Interviewer: The target is the TonB C-terminal domain-containing protein from Novosphingobium, and the binder is a nanobody.
Target sequence: MVCRPAGLGLTGTVRLAFRLDETGAPTHAQVVGPSGMAMLDRAALQALRRAAPFPAPPEDMRPGIEDFEVEIRFG
Starting nanobody: QVQLVESGGALVQPGGSLRLSCAASGFTLSIRWVRWYRQAPGKEREWVAGMLGSISLTSYEDSVKGRFTISRDDARNTVYLQMNSLKPEDTAVYYCNVRSRGDYWGQGTQVTVSS

Co-folded model of the target and the binder:
């Protein structure tokens, strides 16, 4: 997932882990690969919320239980 | 009309690698959940890996994490499953699935891991 540079032109990469419920909403979102800058890490979590909801995962992917990962790149 | 075609299944030795392909026609994979399933003889079909293509959101069943990688090639409208460190337990027919208004399945490709 590619995003525009954060404020002040900051760039970096954040890896997030989260679950998706039956409606495609992210839950239990955590930074698992921090950028080294707390502002970029918070921006990545906000970008995830703004991109939601996602298409709901099918039931055999166990919504609410399975962990999903995405890499957010700024810049 | 929607069509999925799997390929790449083969006989390999334990520890070997294979790359499976799922080529789609009639829709764009990049906006869908694309999933790999497998069915071993005498067992129910089980989910292996999934990708939401638009943001490369991925998830893997626990027994394949670190060994299998799902990826895509948008120019070919194709999703891949790279299978490394294969074990006899991975022997199965592998199916590609796409959820749209319903579930679409390919015909399956046989993977056999044996000495």
């Amino acid at each position: 997932m590619v995003c525009r540079p954060a404020g002040l032109g900051l760039t970096g990469t954040v890896r997030l882990a989260f679950r998706l419920d039956e409606t495609g909403a992210p839950t239990h979102a955590q930074v698992v690969g921090p950028s080294g800058m707390a502002m970029l890490d918070r921006a990545a979590l906000q970008a995830l919320r703004r991109a939601a909801p996602f298409p709901a995962p099918p039931e055999d992917m166990r919504p609410g239980i399975e962990d999903f990962e995405v890499e957010i790149r700024f810049g | 009309q929607v069509q999925l075609v799997e390929s790449g299944g083969a006989l390999v030795q334990p520890g070997g690698s294979l790359r499976l392909s799922c080529a789609a026609s009639g829709f764009t994979l990049s906006i869908r959940w694309v999933r790999w399933y497998r069915q071993a003889p005498g067992k129910e079909r089980e989910w292996v890996a999934g990708m939401l293509g638009s943001i490369s959101l991925t998830s893997y069943e626990d027994s394949v994490k670190g060994r299998f990688t799902i990826s895509r090639d948008d120019a070919r409208n194709t999703v891949y499953l790279q299978m490394n460190s294969l074990k006899p337990e991975d022997t199965a027919v592998y199916y590609c699935n796409v959820r749209s208004r319903g579930d679409y399945w390919g015909q399956g490709t046989q993977v056999t891991v044996s000495s």
Every structure and every verdict on binding here is computed; none comes from a laboratory measurement.

Interviewer: The first variant carries two mutations, R35K and L52Q, with residues counted sequentially along each chain. What do the old residues do, and will the pair let the binder engage the target more strongly?

Designer: R35, in CDR1, packs on target P58 and M61 and forms a salt bridge with target D60. L52, in CDR2, packs on target F54 and P55. The prediction is no, less strongly, so the template stays as it is. The model doesn't place either new side chain reliably, so I can't list new contacts. One plausible reason is that glutamine is polar where leucine sat against a greasy patch, but this variant alone can't separate the two mutations.

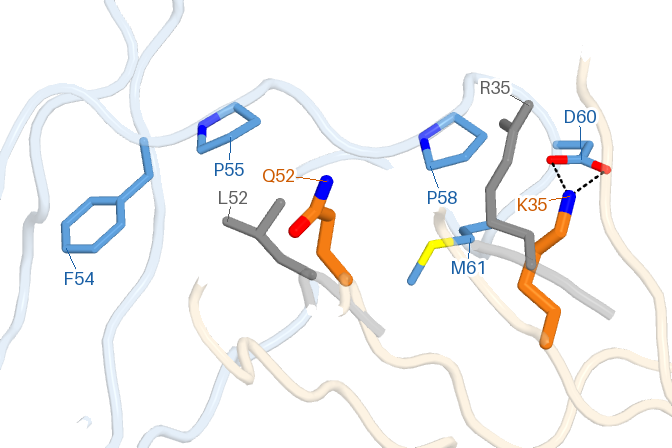
R35K and L52Q in close-up, with the old side chains gray, the new ones orange, and target residues F54, P55, P58, D60 and M61 blue. Each close-up shows one of several predicted models, with close polar atoms joined by dashes; a bond that most other predictions lack is treated as absent in the text.

Interviewer: Now take L52G with I55A, both in CDR2. L52 packs on target F54 and P55, and I55 on target M1 and F54. What happens to binding?

Designer: Predicted binding decreases, and the template is unchanged. Again the new contacts can't be read with confidence. Both mutations shrink a greasy side chain, glycine to almost nothing, so the likely cost is lost hydrophobic packing around F54. How much each one contributes is unknown.

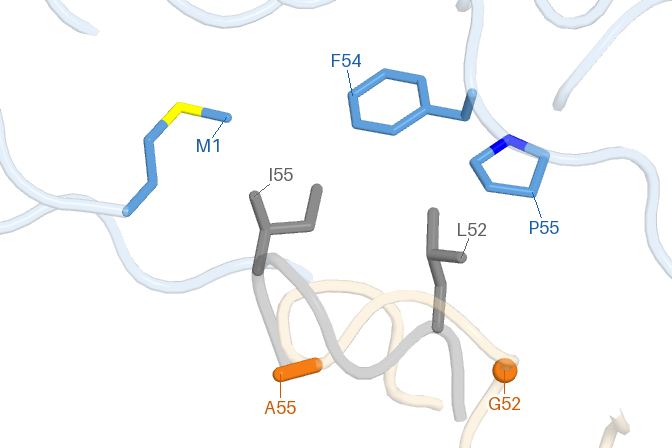
L52G and I55A in close-up, near target residues M1, F54 and P55.

Interviewer: If we introduced R35K by itself, should we expect the binder to improve? The arginine still packs on target P58 and M61 and pairs with target D60.

Designer: No, the prediction shows no meaningful change, and the template keeps its arginine. The lysine's position is uncertain. It does keep the positive charge, so it may still suit the acidic D60. The result also makes L52Q the likelier source of the first variant's predicted loss.

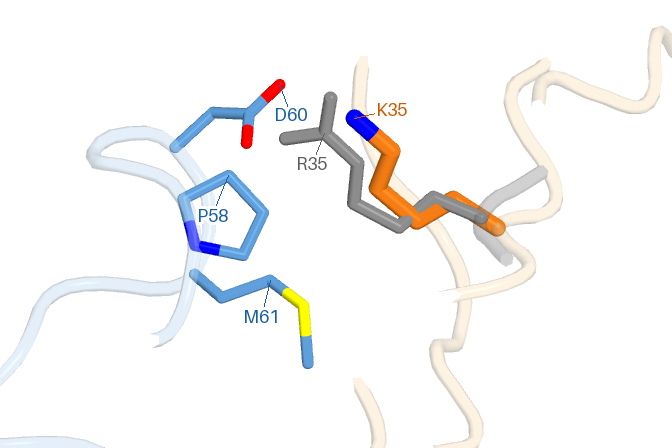
R35K in close-up, with target residues P58, D60 and M61.

Interviewer: Over to CDR3 and R99N. R99 packs on target P58. Will asparagine let the binder engage the target more strongly?

Designer: No, about as strongly, by prediction, so R99 stays in the template. N99 makes no steady contact with the target. The arginine's single packing contact seems to be worth little here.

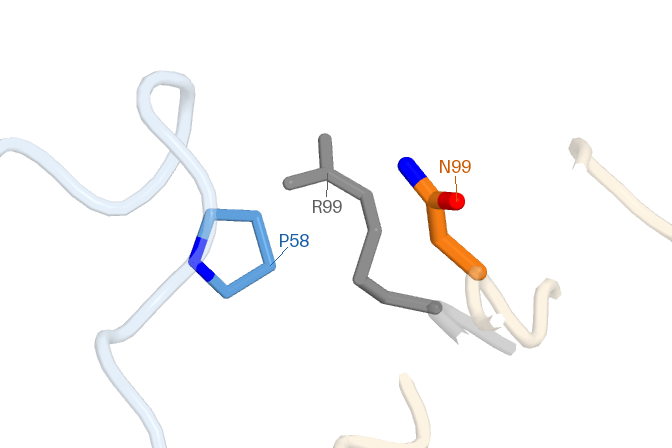
R99N in close-up, with target residue P58.

Interviewer: I'd like to see L52W together with S59G. L52 still packs on target F54 and P55. S59, also in CDR2, packs on target F68 and hydrogen-bonds to the backbone of target D67. What happens to binding?

Designer: Binding is predicted to decrease, and the template stands. Neither new residue has a dependable modelled position. Glycine has no hydroxyl with which to replace the serine's hydrogen bond, which may account for part of the loss. Whether the bulky tryptophan also hurts can't be told from this pair.

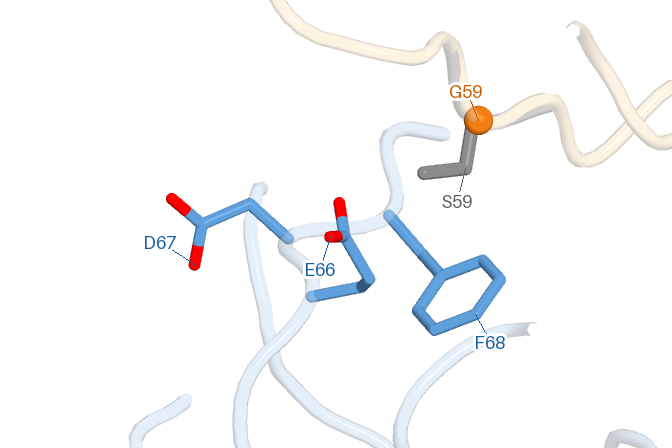
S59G in close-up, with the variant laid onto the earlier design's pose, near target residues E66, D67 and F68.

Interviewer: Next is T58H, in CDR2. T58 pairs backbone to backbone with target E69. If we introduced the histidine, should we expect the binder to improve?

Designer: Yes, improvement is predicted, and the variant becomes the template. H58 keeps the backbone pairing, and its side chain adds a hydrogen bond to the backbone of E69 and packs on that residue. Elsewhere, W33 now packs on target A56, and K65 forms a salt bridge with target E66. The likely reason is that histidine is larger than threonine and still polar, so it can both pack and hydrogen-bond.

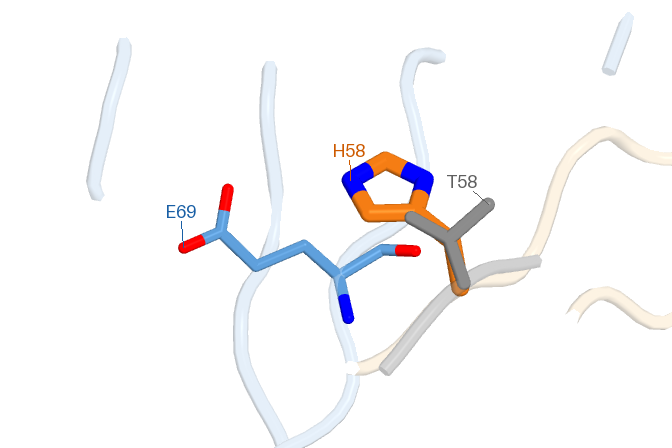
T58H in close-up, with target residue E69.

Interviewer: With H58 in place, consider I55V plus L57I. I55 packs on target M1 and F54 and pairs with M1 through its backbone. L57 packs on target F18 and F68. Will these two let the binder engage the target more strongly?

Designer: Yes, more strongly, according to the prediction, and both mutations are carried forward. V55 still packs on M1 and F54, though its backbone bond to M1 is no longer seen. I57 packs on F18, F54, F68 and V70, a wider greasy surface than L57 reached. Not everything is gained: W33 now packs on target P55 but loses a hydrogen bond to the backbone of A56, and S59 loses one to E66. The broader packing at 57 is a reasonable explanation, but the two mutations haven't been separated.

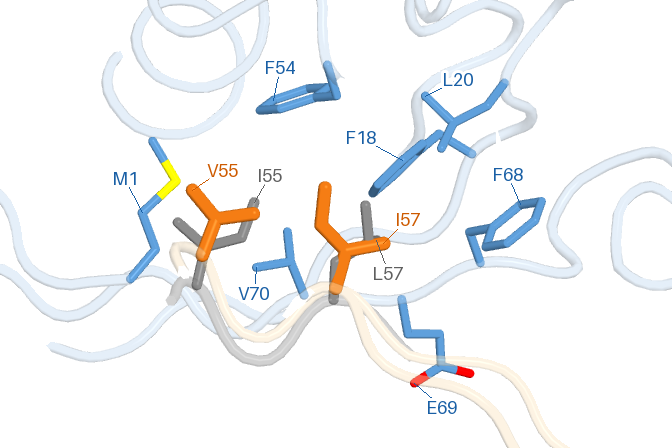
I55V and L57I in close-up, with target residues M1, F18, L20, F54, F68, E69 and V70.

Interviewer: Back to CDR3 with R99Y. The arginine packs on target P58, and tyrosine would bring an aromatic ring. What happens to binding?

Designer: Predicted binding stays put, and so does the template. Y99 finds no steady partner on the target. As with asparagine, losing the P58 contact seems to cost little, and an aromatic ring does no good if it has nothing to rest on.

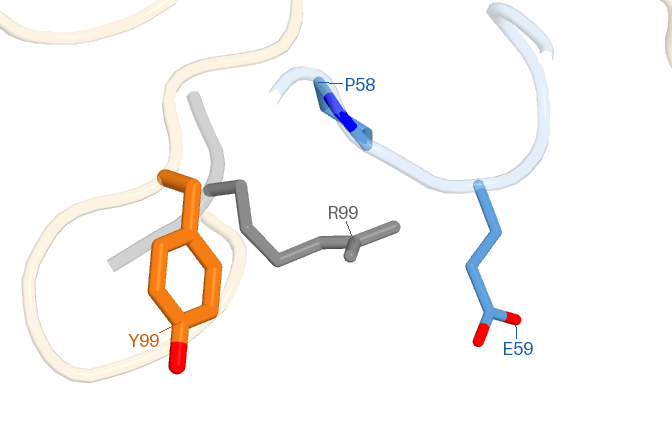
R99Y in close-up, with target residues P58 and E59.

Interviewer: Now R35T with I57L. R35 packs on target P58 and M61 and pairs with D60, while I57 packs on F18, F54, F68 and V70. If we introduced both, should we expect the binder to improve?

Designer: No, expect a predicted decline; the template keeps R35 and I57. T35 is left with only slight contact to P58 and M61, and L57 packs on just F18 and F68. W33 also loses its packing on target L20. W47 gains packing on E66, and V55 regains its backbone bond to M1, but neither makes up the difference. Threonine is short and uncharged, so it can't replace the salt bridge to D60. That may matter, but so may the narrower packing at 57.

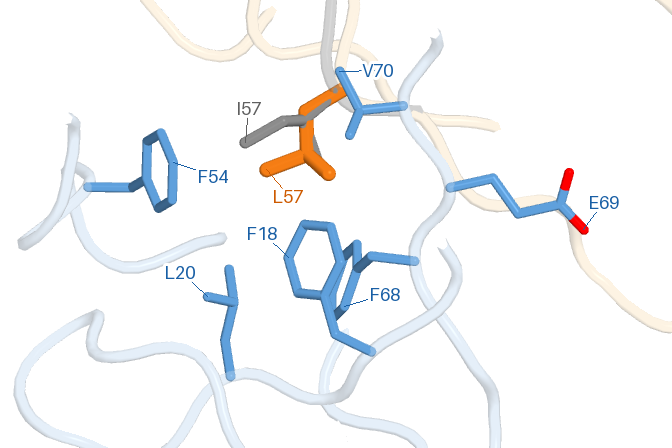
I57L in close-up, with target residues F18, L20, F54, F68, E69 and V70.

Interviewer: S56G is also in CDR2, where S56 only grazes target E69 and V70. Will glycine let the binder engage the target more strongly?

Designer: Yes, more strongly, by prediction, and S56G joins the template. G56 grazes the same two residues, so its own contacts don't explain the gain. The one visible difference is next door, where V55 pairs with the backbone of M1 again. Glycine is more flexible than serine and might make that easier, but this is tentative.

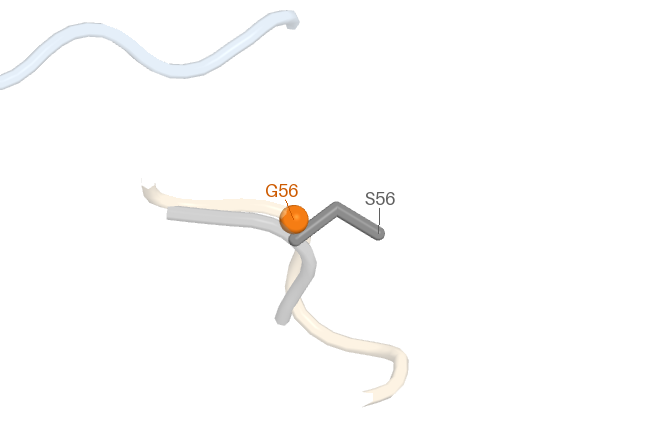
S56G in close-up, with no target residue close enough to be drawn.

Interviewer: Let's test I57L alone. I57 packs on target F18, F54, F68 and V70. What happens to binding?

Designer: Binding is predicted to decrease by a large margin, and I57 stays. L57 still packs on F18, F54 and V70 but no longer on F68. The two side chains are equally greasy and equal in size, so shape is the likely issue: isoleucine branches closer to the backbone and seems to fit this pocket better.

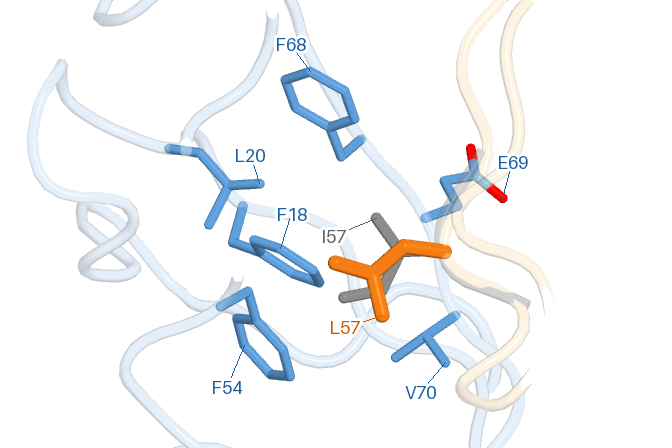
I57L in close-up on the updated template, with target residues F18, L20, F54, F68, E69 and V70.

Interviewer: What about S59P? S59 packs on target F68 and hydrogen-bonds to the side chain of E66 and the backbone of D67. If we introduced proline, should we expect the binder to improve?

Designer: No, expect a large decline in predicted binding; the serine remains. The proline's position isn't modelled with confidence. Like glycine, it lacks the hydroxyl, so it can't make the serine's side-chain hydrogen bonds.

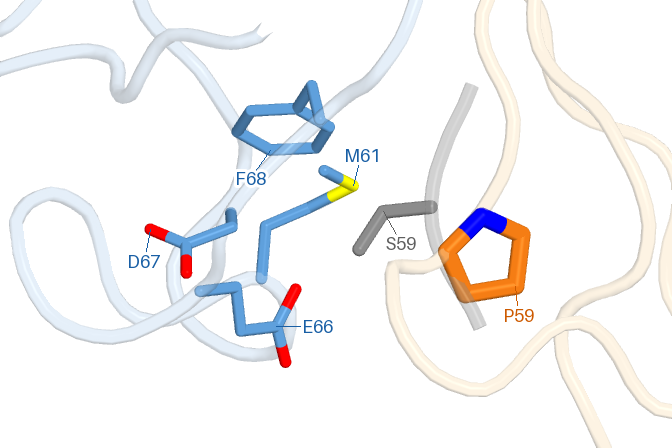
S59P in close-up, with target residues M61, E66, D67 and F68.

Interviewer: Then I31N with S100D. I31, in CDR1, just grazes target P55, and S100, in CDR3, has no steady contact. Will the pair let the binder engage the target more strongly?

Designer: Yes, more strongly, the prediction says, and both mutations enter the template. N31 now packs on P55, while D100 still touches nothing steadily. The new packing may help, but the contacts don't show what D100 contributes, and no variant tests either change alone.

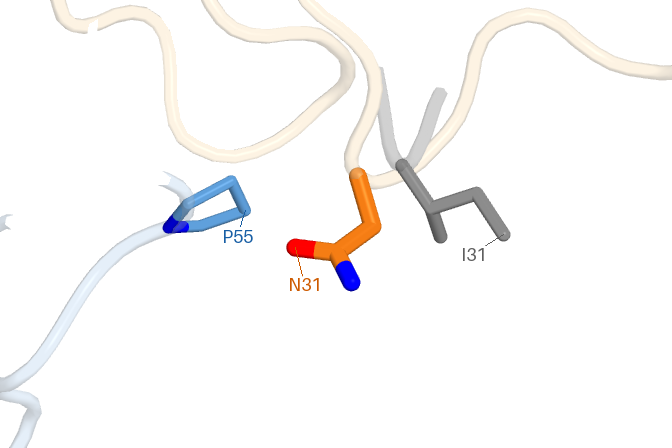
I31N in close-up, with target residue P55.

Interviewer: Consider W33Q and I57V. W33, in CDR1, packs on target L20, P55, A56, P57, P58, M61 and F68, and hydrogen-bonds to the backbone of P55 and A56. I57 packs on F18, F54, F68 and V70. What happens to binding?

Designer: Predicted binding decreases sharply, and the template is kept. The new side chains have no trustworthy placement. Glutamine lacks the broad aromatic surface that covers this proline-rich loop, which is probably a major loss. Valine is also smaller than isoleucine, so the blame can't be fully assigned.

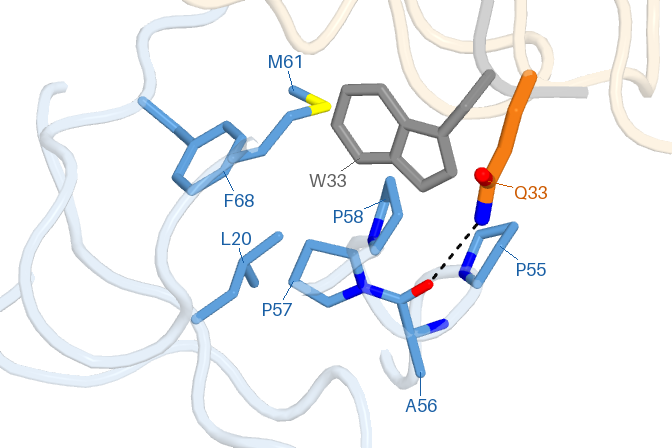
W33Q in close-up, with target residues L20, P55, A56, P57, P58, M61 and F68.

Interviewer: With V55L, the old valine pairs with target M1 through its backbone. If we introduced leucine, should we expect the binder to improve?

Designer: No, expect a predicted decline, so V55 stays. L55 keeps the backbone bond and even adds packing on target F54. The contacts therefore don't explain the loss. Leucine's extra bulk may be awkward here, but that is a guess.

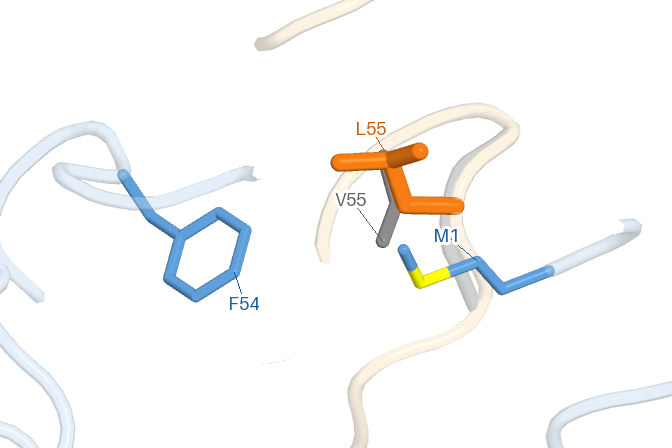
V55L in close-up, with target residues M1 and F54.

Interviewer: And R35G with L52M? R35 packs on target P58 and M61 and pairs with D60; L52 packs on F54 and P55. Will they let the binder engage the target more strongly?

Designer: No, less strongly, by prediction, and the template is unchanged. G35 has no steady contact, while M52 packs on the same two residues as leucine. R99 picks up a salt bridge with D60, but that doesn't rescue the variant. Losing the charged side chain at 35 is the likelier cause, though the pair isn't separated.

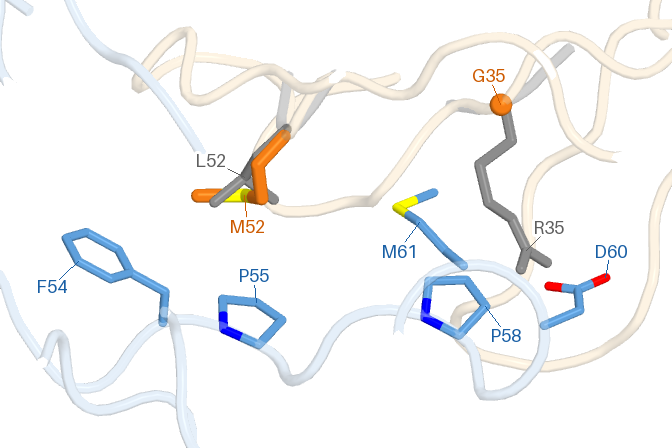
R35G and L52M in close-up, with target residues F54, P55, P58, D60 and M61.

Interviewer: Which design is the overall best?

Designer: It is the template carrying I31N, I55V, S56G, L57I, T58H and S100D, predicted to bind far better than the starting nanobody.
Final nanobody: QVQLVESGGALVQPGGSLRLSCAASGFTLSNRWVRWYRQAPGKEREWVAGMLGSVGIHSYEDSVKGRFTISRDDARNTVYLQMNSLKPEDTAVYYCNVRDRGDYWGQGTQVTVSS

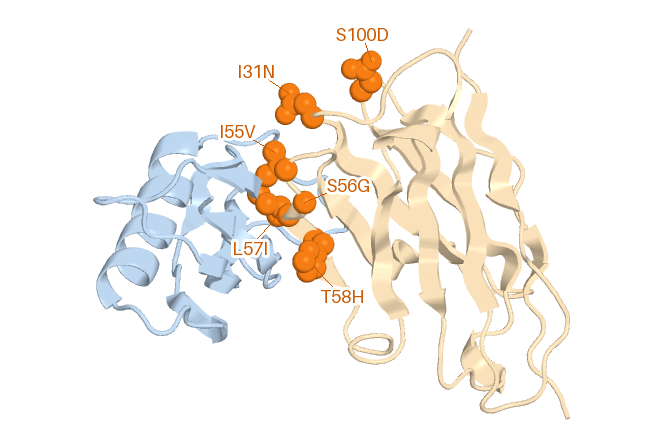
The whole final complex, with the target pale blue, the binder pale orange, and the side chains that differ from the start shown as orange spheres.

Interviewer: So what does this target want from a binder?

Designer: The predictions favor a greasy, well-shaped center with polar groups around it. On the binder, W33 covers the target's loop from P55 to P58, and a large aromatic suits that job; the one variant without it falls sharply, though I57 changed too. Position 57 wants isoleucine against F18, F54, F68 and V70, since leucine alone is predicted to be much worse. Position 52 favors leucine on F54 and P55. Every variant that changes it does worse, but always alongside another mutation.

At 55, valine is favored over leucine. At 35, a positive charge near D60 looks useful: lysine holds level with arginine, while threonine and glycine appear only in weaker pairs. S59 should keep its hydroxyl near E66 and D67, and proline there is best avoided. H58 suits E69 by both packing and hydrogen bonding.

Glycine at 56 is favored for reasons the contacts leave unclear, and N31 with D100 is favored only as a pair. Position 99 is tolerant, so it offers little to gain from the changes tried. Above all, avoid trimming the greasy side chains in CDR2 or putting polar ones in their place.